User: How does a binder cover exposed hydrophobic side chains while satisfying the charges around them? That is the problem at this site on a DUF4367 domain-containing protein from Terriglobia.

Target: MRSMRISFFLVAGMAALWTGCGPDSQPAAAPVAEKVASPKPADDSRFFPKTDLVETKVIDSELMGKKFMPGGTLAHYKRGTVEFDMFVAKTTDGAYLLPDWSKVLTDAKLVASFGGYYGTDAGRPVFVFARGKWIVGIAGLQEKDADAEARVLANRIE

Starting minibinder: NLEGIKFSIEPIYNDDGEVLLKITLESTFDDRKKVVEFDYDPDNKVDLRDIAKFFVYDLFKDNKELIDRFKMYEASYRTDDGNDVLPVTVYPV

Predicted starting complex, target first:
């Protein structure tokens, strides 16, 4: 076994990475809002990988059936006999919602390399993480497969 | 009084010879310290700000008031371009 030292001048190198993301927010699509509801969220289906994609859907509020979640976009996938979903929602701080996810997931464990959690919601696996203003996840895949899909999805978030 | 999170990252190896990143978080808000280890993947495009923020929120996940105090403190350290910045110190190994 071998210990590897990584020089911690990462702060300098990481500064260049801190400027690369952020839709400059052209939310020109004013939603038709209900009297008491938030504005309809934008359709963010552009982030979803196309392989095995069946359909996408904009959800007005409580994405994934969670009261702490905003509205957002769902993608439904079918791979052989396995069906799974991806979800993405924009908020002011995606990571702020992760503690709420950790409380509703059964047997939640850290997915430290993504900055998120993997656990079970009513018997369904959920892999959830954040990227900037986005809360992002995959439901219906076991952890190893969800991790693989999450890498593809995370690289597509702007 | 300045408040913040100090955090350091160092590589370590597990028993199988795989590289892990060891993250040490040290809170000046309440003298709390947490150590987290996770698999290093050089192909994972991850912003260290997102990782650091996640570990702060996970450290305090049982106390939303502490998370909200950290967020108010973090907001006071915004860069000139408006990006969120954690008051993070990286220690050399």
């Amino acid at each position: 076994m071998r210990s590897m030292r990584i020089s911690f001048f990462l702060v300098a190198g990481m500064a260049a990475l801190w400027t690369g993301c952020g839709p400059d927010s052209q939310p020109a699509a004013a939603p038709v809002a209900e009297k008491v509801a938030s504005p309809k969220p934008a359709d963010d289906s552009r982030f979803f990988p196309k392989t095995d994609l069946v359909e996408t859907k904009v959800i007005d509020s409580e994405l994934m059936g969670k009261k702490f979640m905003p509205g957002g976009t769902l993608a439904h996938y079918k791979r052989g006999t396995v069906e799974f979903d991806m979800f993405v929602a924009k908020t002011t701080d995606g990571a702020y919602l992760l503690p709420d996810w950790s409380k509703v997931l059964t047997d939640a464990k850290l997915v430290a390399s993504f900055g998120g959690y993997y656990g079970t919601d009513a018997g369904r696996p959920v892999f959830v993480f954040a990227r900037g203003k986005w809360i992002v996840g995959i439901a219906g895949l076991q952890e190893k497969d969800a991790d693989a899909e999450a890498r593809v999805l995370a690289n597509r978030i702007e | 009084n300045l408040e913040g999170i100090k955090f350091s990252i160092e590589p370590i190896y597990n028993d199988d010879g795989e590289v892990l990143l060891k993250i040490t978080l040290e809170s000046t808000f309440d003298d709390r310290k947490k150590v987290v280890e996770f698999d290093y993947d050089p192909d994972n495009k991850v912003d260290l700000r997102d990782i650091a923020k996640f570990f702060v929120y996970d450290l305090f996940k049982d106390n939303k008031e502490l998370i909200d105090r950290f967020k108010m403190y973090e907001a006071s350290y915004r860069t000139d371009d408006g990006n969120d910045v954690l008051p993070v110190t990286v220690y050399p190994v």

Expert: Every structure and outcome here is computed, and none rests on a binding measurement. Initially, the binder's first helix sets Phe54 against target Leu98, Leu110, Gly115, Gly116 and Tyr117, while its second covers target Tyr96 and Pro99. Salt bridges reach target Asp93, Asp100 and Arg151.

User: The first round is F29E, in strand 2, where the phenylalanine has no lasting target contact. What happens?

Expert: The modelled interaction gets weaker. Glutamate makes no contact either, but the binder shifts and loses its salt bridge to target Asp100. The effect may be indirect, through the binder's fold.

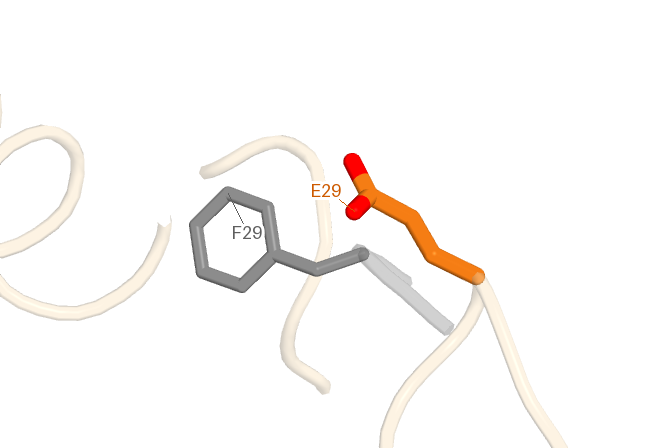
F29E, with no target residue near enough to draw; close-ups show old side chains gray, new ones orange and target residues blue. Throughout, dashed lines are the polar contacts of just the one model drawn; the text goes by what most predictions agree on, which may be fewer bonds.

User: And N44A+K45G+R64's lysine-to-arginine swap, that is, N44A+K45G+K64R? In the binder, loop residue Asn44 hydrogen-bonds to target Ser113's backbone, Lys45 touches target Asn155, and helical Lys64 meets target Tyr96 and Asp100.

Expert: This is predicted to be advantageous and becomes the parent, the design that later changes build on. Ala44 rests against target Phe114 and Arg151, and Gly45's backbone bonds to target Arg131. Arg64 keeps the salt bridge and adds a hydrogen bond to target Tyr96's backbone. Any of these could contribute.

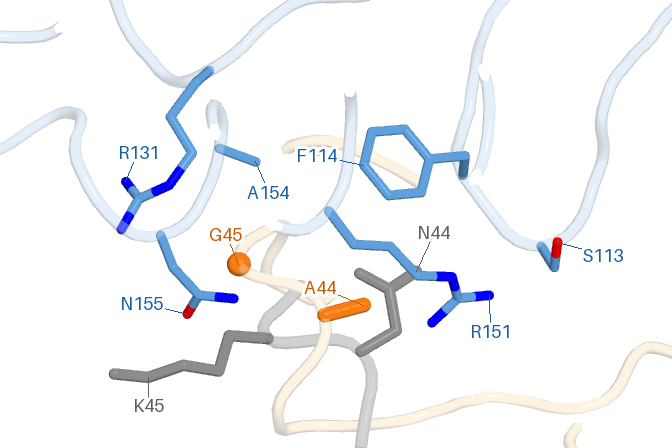
N44A+K45G near target Ser113, Phe114, Arg131, Arg151 and Asn155.

User: What about D50W+K61M+R64K? Binder Asp50, in helix 1, touches target Arg131 and bonds to Gly132's backbone; binder Lys61 meets target Pro99; Arg64 has the contacts just described.

Expert: Expect a much weaker binder. No reliable bound arrangement emerges, so new contacts are unknown. Replacing a small hydrogen-bond acceptor with bulky tryptophan is one possible cause.

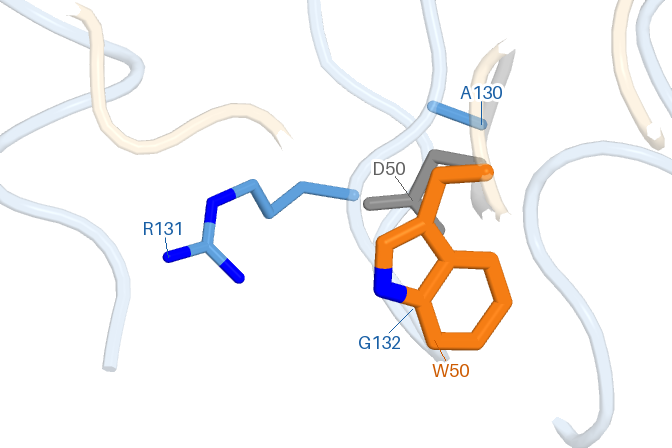
D50W overlaid on the parent's pose, beside target Ala130, Arg131 and Gly132.

User: How about D50N+D58E+K71P? Besides Asp50, this alters binder Asp58, which touches target Leu110 and hydrogen-bonds to Tyr117, and binder Lys71, which lies against target Tyr96.

Expert: The modelled interaction gets far weaker. Glu58 retains both partners, but Asn50 and Pro71 disengage. Those losses may matter, though the longer glutamate could also displace helix 1.

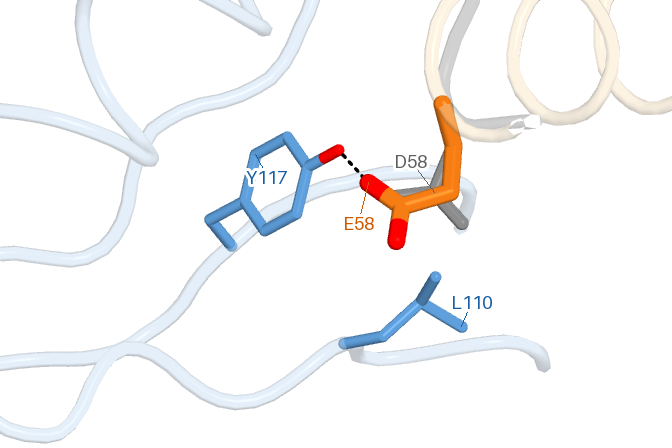
D58E beside target Leu110 and Tyr117.

User: Next is V36N+F38Y+D41E. On binder strand 3, Val36 grazes target Ala112, and Phe38 covers it and Ser113. Binder loop residue Asp41 pairs with target Arg151.

Expert: The modelled interaction gets stronger, making this the parent. Asn36 makes no lasting contact, while Tyr38 lies on target Leu110 and Ala112. Glu41 keeps the salt bridge and bonds backbone to backbone with target Ser113, and binder Tyr40 gains target Ser113 and Phe114. Glutamate's reach may permit both interactions, but its contribution isn't isolated.

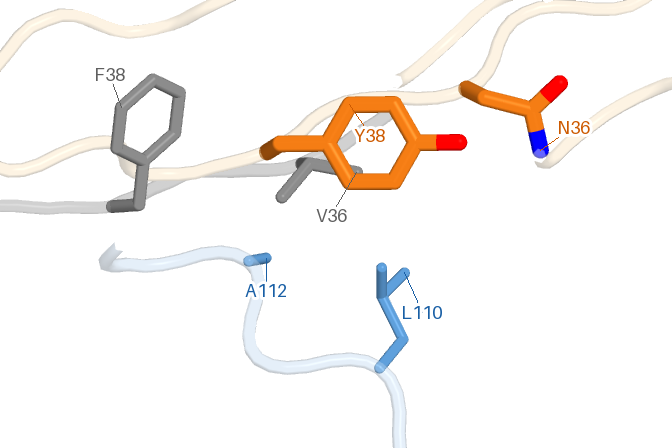
V36N+F38Y by target Leu110 and Ala112, with the old binder overlaid on the new pose.

User: What of A44G+D47Y+I67V? Binder Ala44 now just brushes target Asn155, binder Asp47 has no partner, and Ile67 in binder helix 2 covers target Tyr96 and Pro99.

Expert: It is predicted to be damaging. Gly44 makes only glancing contacts, Tyr47 reaches target Arg131, and Val67 keeps isoleucine's partners. A floppier loop or smaller hydrophobic side chain might outweigh the added contact.

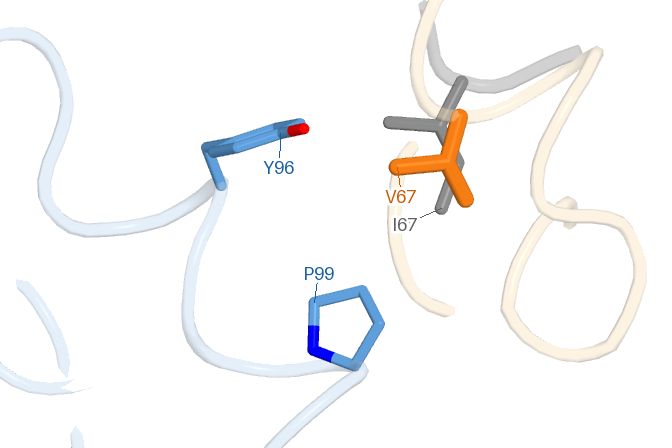
I67V against target Tyr96 and Pro99.

User: And V46A alone, where the loop valine skims target Arg131?

Expert: A weaker binder is expected. Alanine settles against that arginine as the binder moves, so the contacts don't explain the decline.

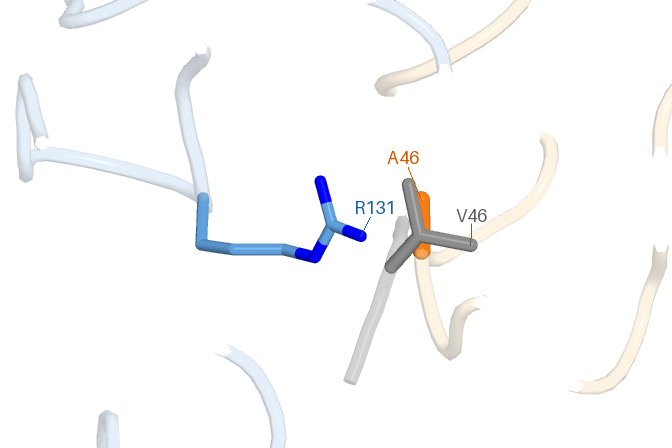
V46A near target Arg131, with the parent overlaid on the new pose.

User: What does F54Y+R64F+A75W do? Binder Phe54 occupies the patch around target Leu98 and Leu110, binder Arg64 pairs with target Asp100, and Ala75 in binder strand 4 has no partner.

Expert: It is predicted to be severely damaging, and no dependable pose results. Burying a hydroxyl in a nonpolar patch could be costly, as could removing the salt bridge.

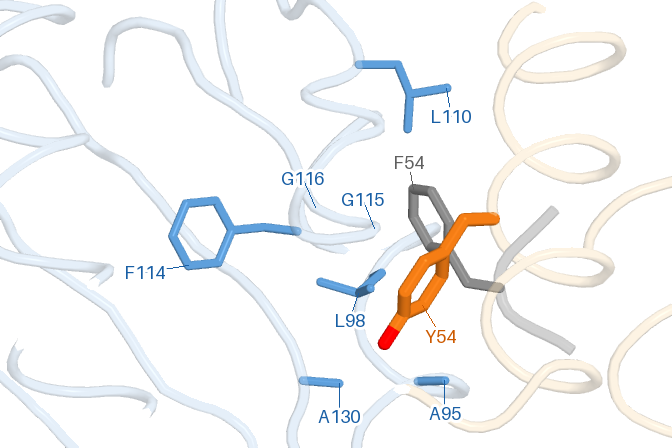
F54Y among target Leu98, Leu110, Gly115 and Gly116.

User: And D47T+F54M+D68N? Alongside the unengaged Asp47 and that same phenylalanine, it changes binder Asp68, which touches and hydrogen-bonds to target Tyr96.

Expert: The modelled interaction becomes much weaker. Thr47 grazes target Arg131, Asn68 keeps only the hydrogen bond, and Met54 misses target Gly116 and Tyr117. A flexible chain probably covers this patch less well than a flat ring.

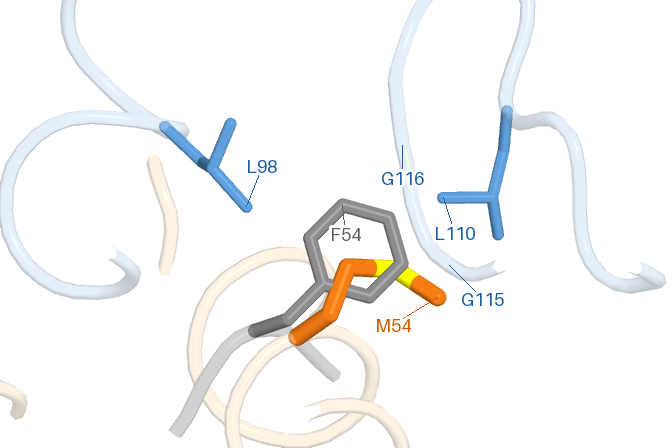
F54M by target Leu98, Leu110, Gly115 and Gly116, with the parent overlaid.

User: Consider A44K+D58E+A75E. In the parent, Ala44 brushes target Asn155, Asp58 holds target Leu110 and Tyr117, and Ala75 is unengaged.

Expert: This is expected to be a far weaker binder. Lys44 and Glu75 find no partner. Glu58 keeps its contacts, yet binder Tyr38 leaves target Leu110 and Ala112. Both designs containing D58E fare badly, suggesting that length matters there, although neither isolates it.

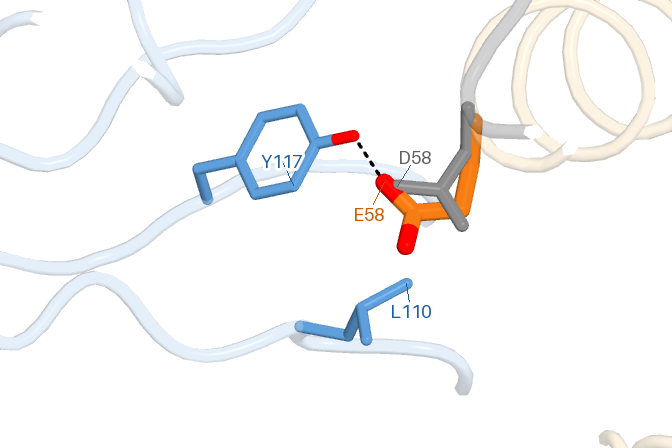
D58E by target Leu110 and Tyr117, with the parent overlaid.

User: What about E41D+D58P+D68P? These binder acids engage target Ser113 and Arg151, Leu110 and Tyr117, and Tyr96, respectively.

Expert: The set is predicted to be very damaging. Asp41 retains the salt bridge but loses target Ser113, and neither proline keeps the old contacts. Lacking a backbone NH, proline may also distort both helices.

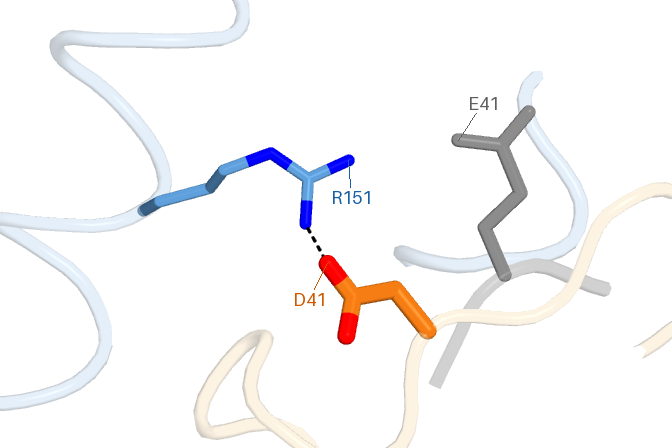
E41D facing target Arg151, with the parent overlaid.

User: And R64Q, at the arginine paired with target Asp100?

Expert: The modelled interaction gets weaker. Glutamine hydrogen-bonds to target Tyr96, but that apparently cannot replace the charge pair.

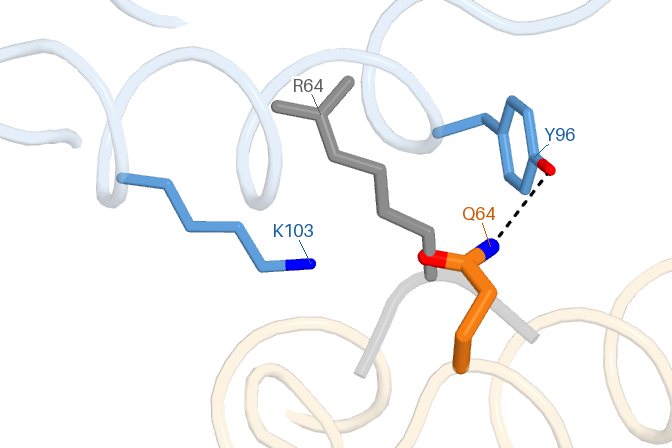
R64Q near target Tyr96 and Lys103, with the parent overlaid.

User: D47K reverses a loop charge that has no lasting target contact. How does it fare?

Expert: It is predicted to be tolerated, with essentially no difference, and the parent stays. Lysine is also unengaged, which probably explains the indifference to charge.

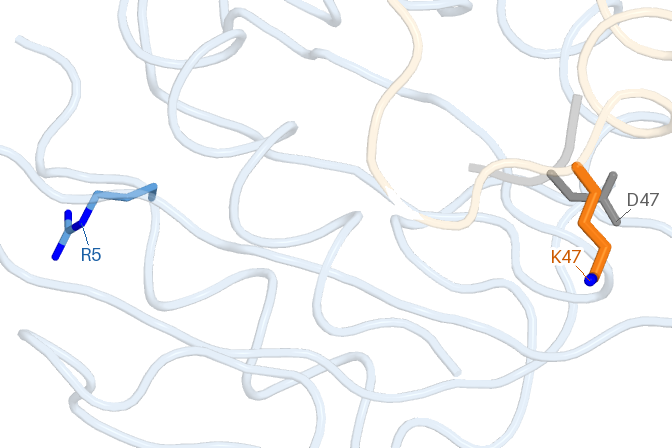
D47K with target Arg5.

User: What of D43N+F55M+K61Q? Binder Asp43 skims the surface around target Arg151, binder Phe55 covers target Ala112, and binder Lys61 touches target Pro99 while its backbone bonds to target Lys103.

Expert: A much weaker binder is expected. Asn43 remains marginal and Gln61 adds a hydrogen bond to target Ser102, but Met55 loses contact. Binder Tyr40's packing and Glu41's backbone bond also go, plausibly outweighing the gain.

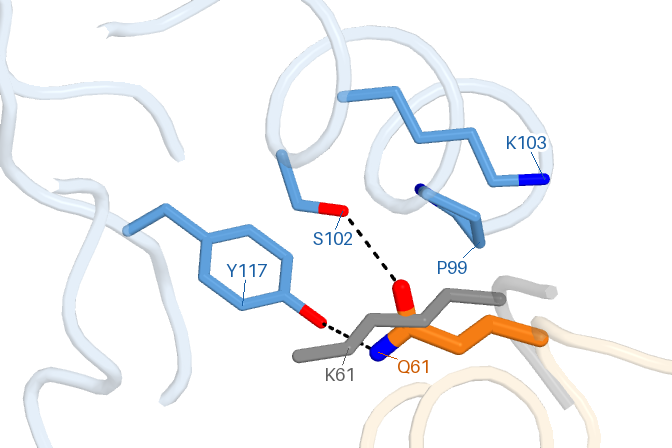
K61Q near target Pro99, Ser102 and Lys103, with the parent overlaid.

User: And A44L+I51M+D62E? The original residues only graze target Asn155, Arg131 and Lys103, respectively.

Expert: The modelled interaction gets far weaker. Met51 and Glu62 stay peripheral. Leu44 lies on target Ser113, Phe114 and Arg151, while binder Tyr40's packing and Glu41's backbone bond disappear. Leucine may be competing with its neighbours for that surface.

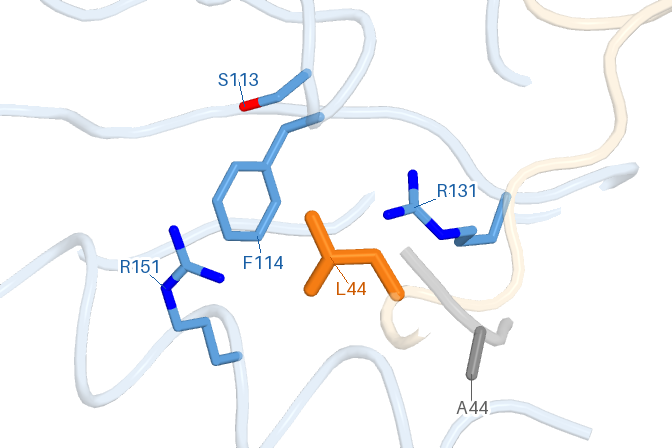
A44L by target Ser113, Phe114, Arg131 and Arg151, with the parent overlaid.

User: What about G4L, at a strand 1 glycine with no lasting target contact?

Expert: It is predicted to be advantageous and is kept. Binder Leu4 meets target Met4, and binder Asp50 regains target Arg131, though binder Tyr40 leaves target Ser113. Added hydrophobic contact is a likely reason, and leucine may also steady the strand.

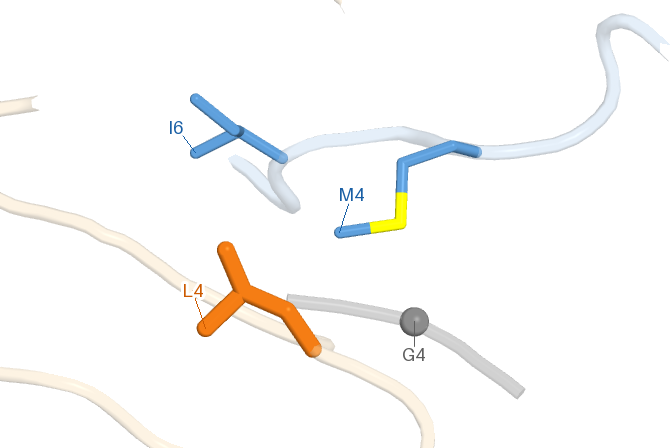
G4L near target Met4 and Ile6, with the old binder overlaid.

User: Which design comes out best overall?

Expert: The one carrying G4L+V36N+F38Y+D41E+N44A+K45G+K64R. Its interface is confidently modelled, and it is expected to be a much stronger binder than the start.

Final design: NLELIKFSIEPIYNDDGEVLLKITLESTFDDRKKVNEYDYEPDAGVDLRDIAKFFVYDLFKDNRELIDRFKMYEASYRTDDGNDVLPVTVYPV

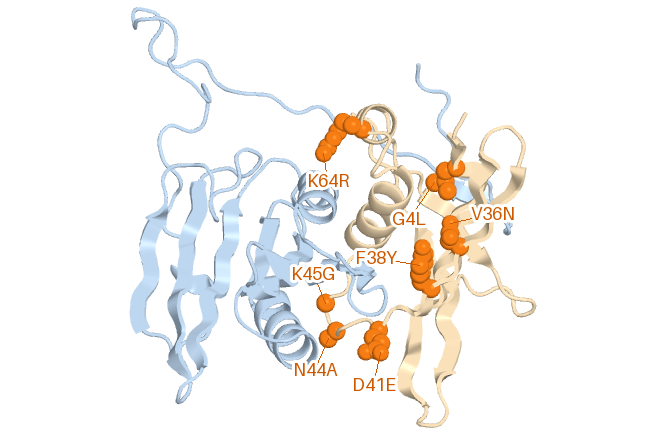
The final complex, with the target pale blue, the binder pale orange and changed side chains as orange spheres.

User: So what does this target want from a binder?

Expert: The predictions favor a hydrophobic centre: binder Phe54 on the patch around target Leu98 and Leu110, binder aromatics at 38, 40 and 55 along target Leu110 to Phe114, and binder Tyr57 and Ile67 on target Tyr96. Binder Leu4 extends that cover to target Met4.

Around it, they favor binder Glu41 for target Ser113 and Arg151, and a positive side chain at binder position 64 for target Asp100. Binder aspartates at 50, 58 and 68 hydrogen-bond to target Gly132, Tyr117 and Tyr96, respectively.

They disfavor F29E, V46A and R64Q individually. With less certainty, because the changes come in groups, they also argue against prolines in the helices, replacing the central phenylalanines, and bulk at binder position 44.